# Side-chain changes in a minibinder against a Brassica K-box protein

The starting design was an 82-residue helical minibinder set against the helices of a K-box domain-containing protein from Brassica. All structures and binding effects described here were computed, not measured.

Target sequence: MDQKELDQMRKVVTELMKELKAMAMARTTVDVESYILKAKIKNREEELDHKRKVVKELEMDNLILDLEDGCRSLDDLSQTEVNDLRSYTSEKIAWFEREISRQSEPSTSVNEPILGDDVPKASDHVAPEGGPSSLPSDDNEDMKKRDGESSKSGGADDA

Starting design: SRRLRRLFRRYIIVKLILLVYEGSDEAEEVVRRQRKLLENPEARREFLREAKEAMKKAGIRPESSAEIFRRIAELVERAEAQ

This is the structural model for those sequences.
Amino acid sequence: MDQKELDQMRKVVTELMKELKAMAMARTTVDVESYILKAKIKNREEELDHKRKVVKELEMDNLILDLEDGCRSLDDLSQTEVNDLRSYTSEKIAWFEREISRQSEPSTSVNEPILGDDVPKASDHVAPEGGPSSLPSDDNEDMKKRDGESSKSGGADDA
Amino acid sequence: SRRLRRLFRRYIIVKLILLVYEGSDEAEEVVRRQRKLLENPEARREFLREAKEAMKKAGIRPESSAEIFRRIAELVERAEAQ
């Protein structure tokens, strides 16, 4: 085997090593992008689940109010409405049982914030309308200003 | 807190009315779990008063309302005896 053939083999090996490194780099990039996309999908799914729960809680609270006002009758409820109302009341009872128990055991810092963080977030979500008097909830830039101010002062991008 | 306990009673009453209206055996278990809430004679009387008012508003026939209330009262009395 002469020197010319050895030089050709060395060049071929060098090019193969270069290609293998490029393929490994490309694979790593795809793996990272796949991981990031999966995390985004999971976050979006959690956000949707939360919104569905809030809407359901509002529907159940309105149904209870309609029954209490006489606008609806138990005889007029569909089986789905009955089942949903039963499930909702069971959830609320369980929540109150935990909250009452937590107030009886103020022993550690692992306790959740008491009372003000009522599990039915529909109440919190609706109640803090941040009304026009103090803070508009959805149609005024005041809430966006607050968020905007946090972004500017706490903005990670340029600060 | 009195507001927290009043809301608690409201949800118990609604669930109990639904269970008795459906003829579910689960109604007895609900009352049994709430024995501590109902151990005071004044608290029992207030609970039954609130249940009667809720059923009066629920828009069912008076005969059925009376039967449901009687069943709730029986369950509460039985839980007290234990």

The binder's first helix supplied most of the interface. Its L4, L7, F8, Y11 and I12 covered a hydrophobic patch around target I93 and F96, while V14, K15 and L18 followed target L85, T89 and S90. At the margins, binder R10 and E22 formed salt bridges with target E68 and R86, respectively. Helix 3 and the following loop lay beside target E68, S73 and L74.

## R5V

Changing R5 to valine left predicted affinity about the same. In helix 1, the arginine had rested against target I100, whereas valine found no lasting partner. That contact therefore appeared to contribute little.

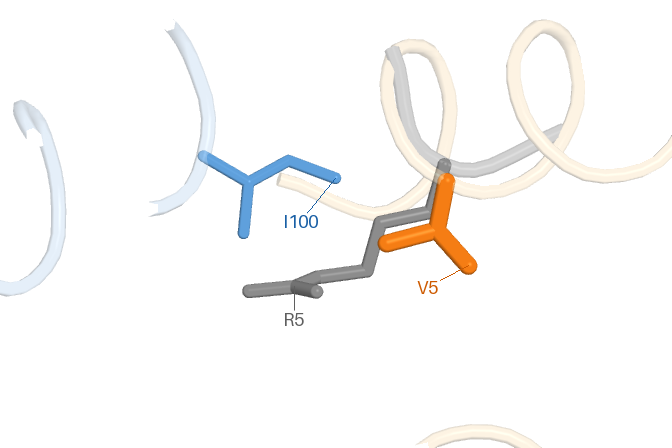
R5V beside target I100, with the old side chain in gray, the new one in orange and target residues in blue. Dashes in these pictures mark polar contacts in a single prediction; the text counts only contacts that most of the models share.

## A58L

With A58L, in helix 3, predicted affinity decreased sharply. Alanine had only grazed target L67, R72, S73 and L74, and the leucine variant could not be placed reliably on the target. The space may have been too tight for a larger, branched side chain.

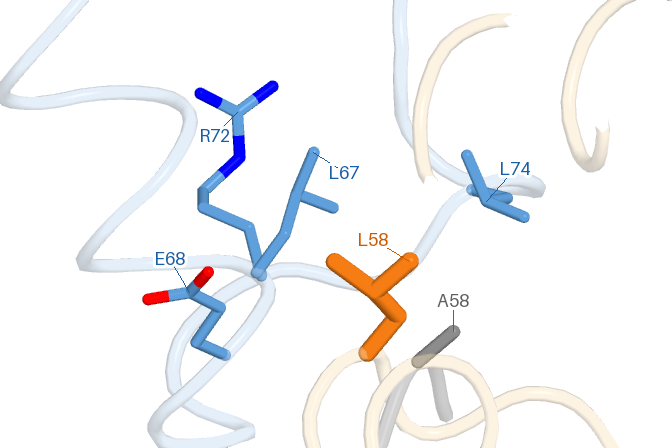
A58L overlaid on the earlier pose, with target L67, E68, R72 and L74.

## L7R and K15R

The variant combining L7R and K15R in helix 1 was predicted to bind more weakly. L7 had lain against target F96, while K15 had contacted target T89 and I93 and hydrogen-bonded to S90. No dependable binding arrangement emerged afterward. A charge beside the aromatic F96 was a plausible cost, but neither change was tested alone.

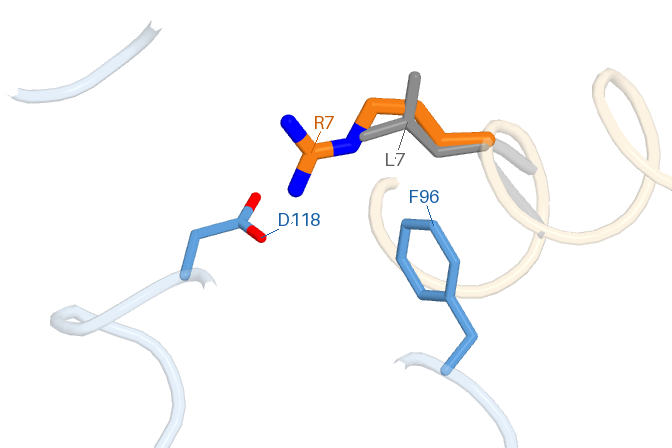
L7R overlaid on the earlier pose, with target F96 and D118.

## L4M and K15F

Together, L4M and K15F came out level with the starting design in the prediction. Methionine kept leucine's contacts with target F96 and E99 but exchanged W95 for Q103. Phenylalanine lost lysine's hydrogen bond to target S90 while covering R86, T89, S90 and I93. Both positions seemed adaptable, although opposing effects could have cancelled.

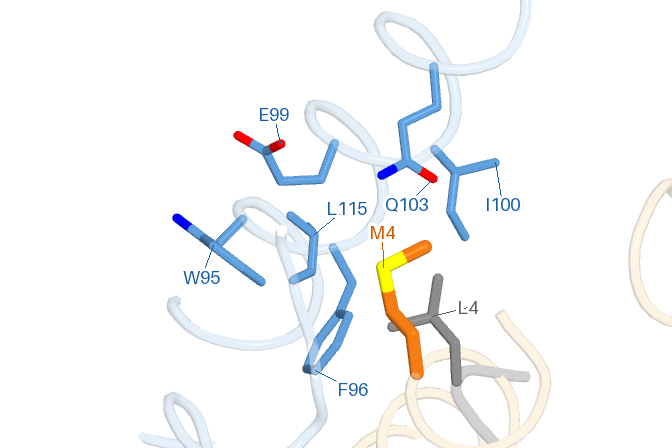
L4M among target W95, F96, E99, I100 and Q103.

## I60V

I60V, in the loop after helix 3, made little difference to predicted affinity. Isoleucine had leaned on target L74, and the shorter valine merely brushed target S73. The loss was apparently affordable, perhaps because binder Y21 also covered L74.

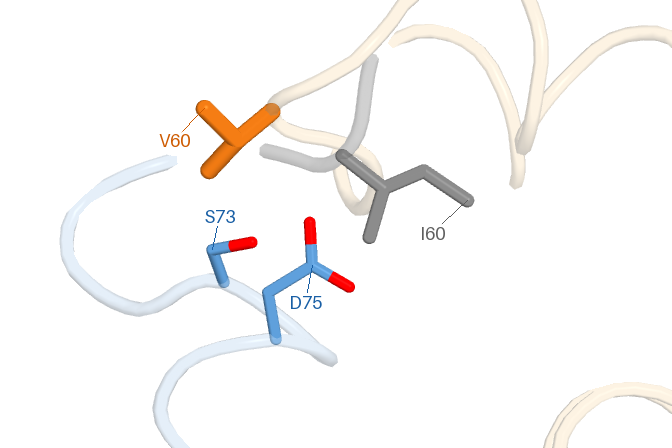
I60V near target S73 and D75, with the old binder overlaid on the new pose.

## L18G

The L18G variant was expected to be a weaker binder. Leucine had joined helix 1 to target L85, and with glycine the binder's placement became uncertain. Glycine offers no hydrophobic side chain and tends to loosen helices, so either effect could have contributed.

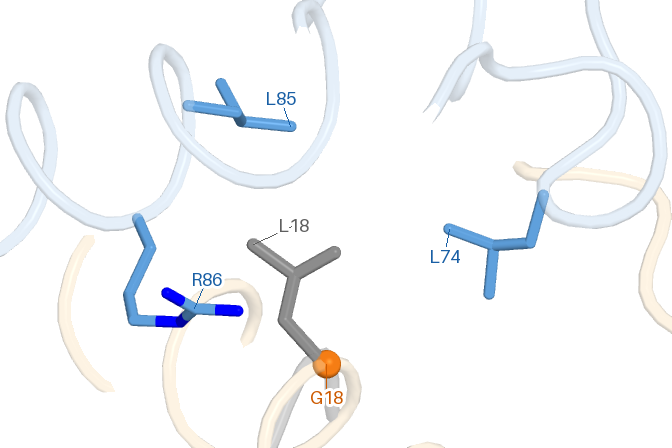
L18G overlaid on the earlier pose, with target L74, L85 and R86.

## K57A

K57A came out far behind in the prediction. The helix 3 lysine had lain against target E68, while the alanine variant yielded no convincing complex. Lysine's reach, or its positive charge near the glutamate, may have helped seat this helix.

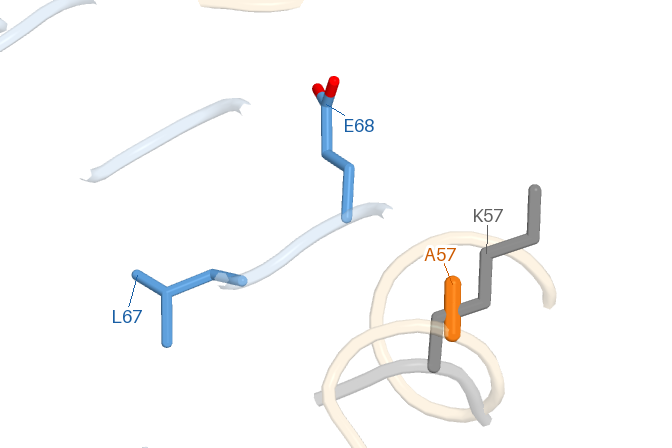
K57A overlaid on the earlier pose, with target L67 and E68.

## Y21R

Predicted affinity increased with Y21R, and this variant replaced the starting design as the running best. Late in helix 1, tyrosine had contacted target L74 and hydrogen-bonded to D75. Arginine stayed against L74, added a hydrogen bond to its backbone and formed a salt bridge with D75. A positive group with several hydrogen-bond donors probably suited this acidic site better. Elsewhere, binder V14 gained contact with target L85, while binder L4 lost touch with target E99.

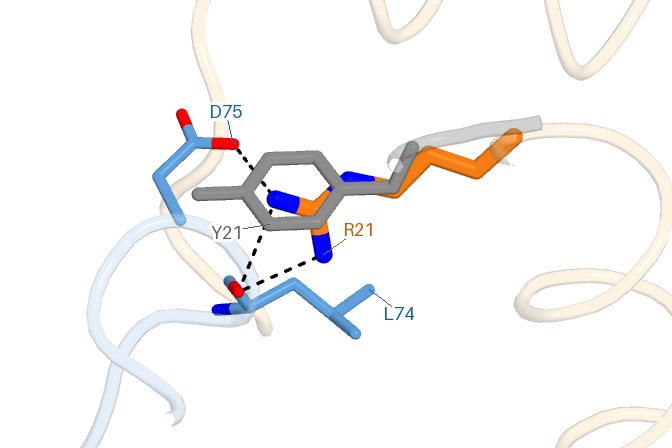
Y21R beside target L74 and D75.

## K57Y

Added to the Y21R design, K57Y left predicted affinity essentially unchanged and was not kept. The binder sat differently, with tyrosine against target E97 where lysine had met E68. Taken with K57A, this suggested that size might matter more than charge here, though the altered pose weakened the comparison.

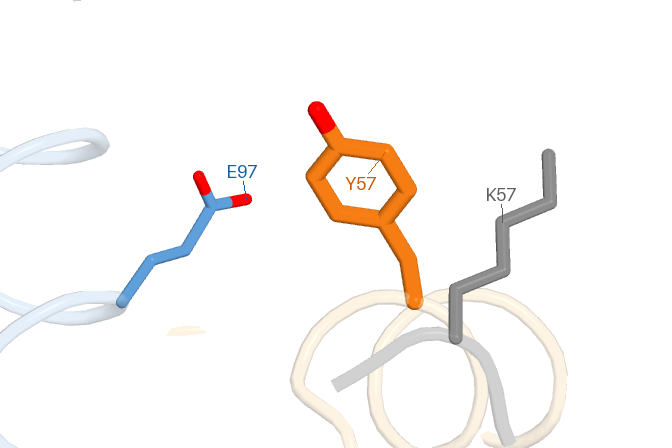
K57Y near target E97, with the old binder overlaid on the new pose.

## R10I

The R10I variant was predicted to bind far more weakly. From helix 1, arginine had both pressed against target E68 and formed a salt bridge with it. Isoleucine, shorter and uncharged, gave no trustworthy placement. The charge pair was probably an important anchor.

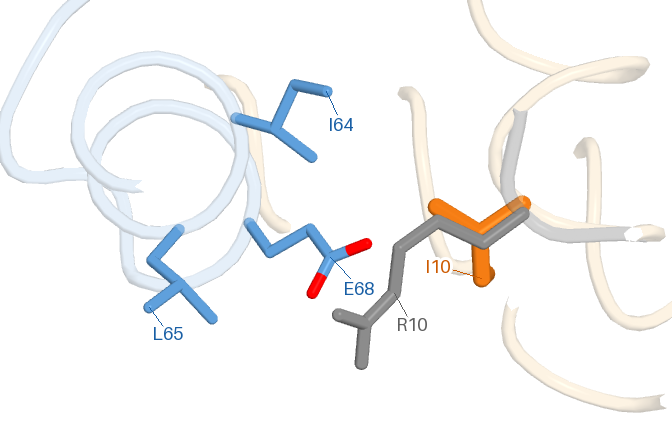
R10I overlaid on the earlier pose, with target I64, L65 and E68.

## Y11G and K57H

Predicted affinity decreased when Y11G and K57H were combined. Y11 had hydrogen-bonded to target D61 and nestled among I64, Y88, K92 and F96. In the shifted complex, glycine only skimmed target I93, and position 57 traded target E68 for a faint contact with E97. Losing the large ring was a likely cause, but its share could not be separated from histidine's.

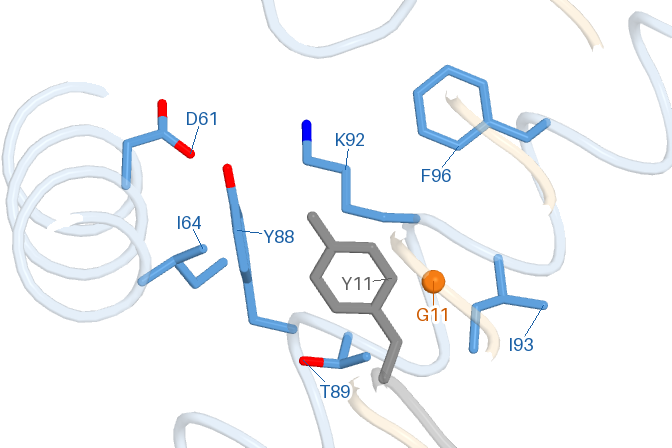
Y11G with target D61, I64, Y88, K92, I93 and F96.

## F8L

F8L came out ahead in the prediction and joined Y21R in the running best. In helix 1, leucine retained phenylalanine's contacts with target I93, F96 and I100, and also touched E97, as F8 had in the starting design. Binder L4 now reached target I100, and binder Y11 reached target T89. The smaller hydrophobic side chain may have let its neighbors settle closer.

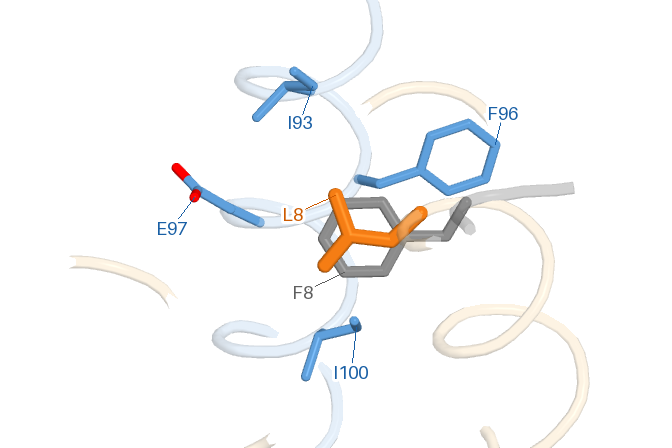
F8L among target I93, F96, E97 and I100.

## R5I

The R5I variant was expected to bind about as well as the running best, so arginine stayed. Its contact with target I100 dwindled to a glancing one with isoleucine. As with valine, little seemed to depend on this position.

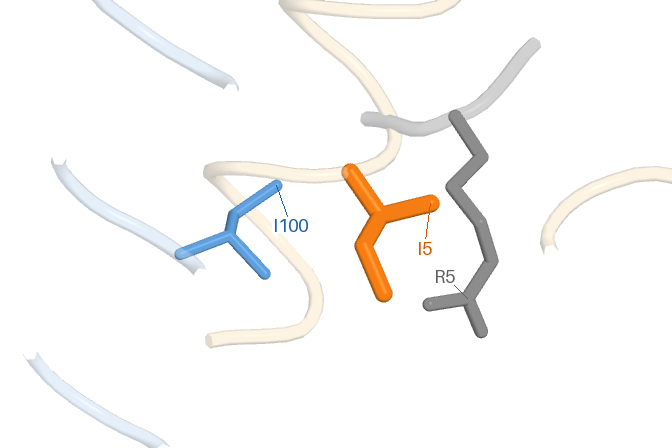
R5I beside target I100.

## V14L and K15H

With V14L and K15H in helix 1, the design was predicted to bind more tightly, and both changes were carried forward. Leucine kept valine's contacts with target L85 and T89 and extended to I64. Histidine, like lysine, touched target S90 and I93, but also lay against R86 and T89. It replaced the hydrogen bond to S90 with bonds to T89 and the R86 backbone. Fuller hydrophobic packing and the new polar contacts could each have helped; neither change was isolated.

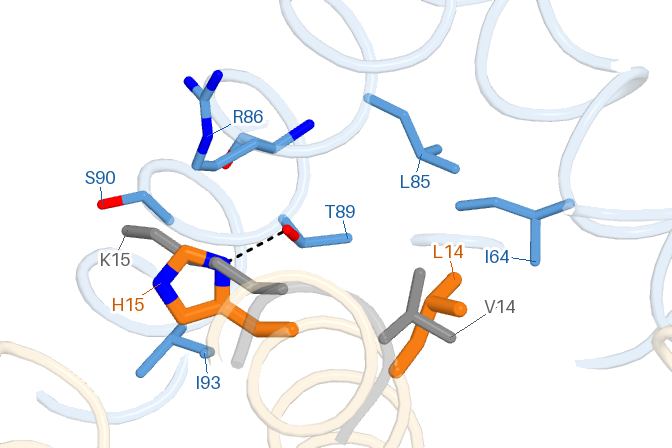
V14L and K15H with target I64, L85, R86, T89, S90 and I93.

## L14S

L14S fell behind the running best in the prediction. Leucine had spanned target I64, L85 and T89, whereas serine scarcely reached T89. Binder Y11 also lost target I64, and binder R61 lost a backbone hydrogen bond to target D75. A small polar side chain probably left this largely hydrophobic site underfilled, consistent with leucine serving well in place of valine.

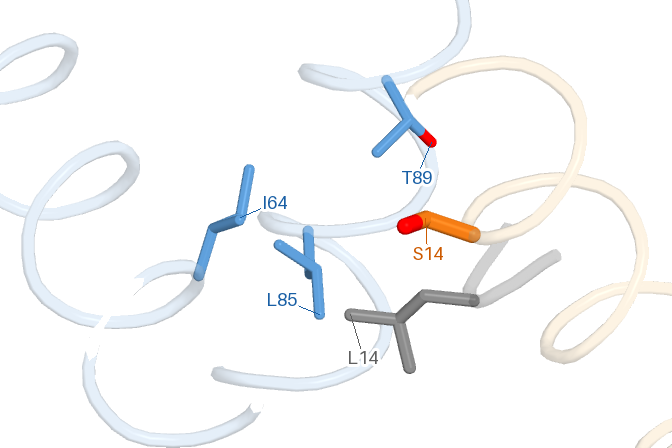
L14S beside target I64, L85 and T89.

## The resulting design

The best design overall carried F8L, V14L, K15H and Y21R. It was expected to be a much stronger binder than the start, and its interface was modelled with confidence.

Final design: SRRLRRLLRRYIILHLILLVREGSDEAEEVVRRQRKLLENPEARREFLREAKEAMKKAGIRPESSAEIFRRIAELVERAEAQ

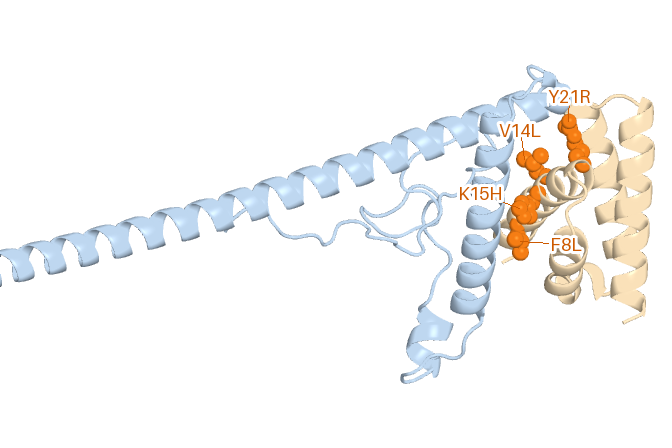
The final complex, with the target in pale blue, the binder in pale orange and side chains that differ from the start as orange spheres.

## What this target wants from a binder

The predictions favored a hydrophobic face on helix 1, with leucine over phenylalanine at position 8 near target F96 and leucine at 14 bridging target I64 and L85. They also supported keeping binder L18 and, on the evidence of paired changes only, L7, Y11 and a hydrogen-bonding histidine at 15. Along the margins, they favored arginines at binder positions 10 and 21, opposite target E68 and D75. In helix 3, they preferred a sizable side chain at 57 and a small one at 58, while binder positions 5 and 60 tolerated the changes tried.

The predictions argued against removing the charge at binder position 10, trimming 14, 18 or 57 to very small residues, and crowding 58. Less certainly, they also disfavored a charge at 7 and glycine at 11.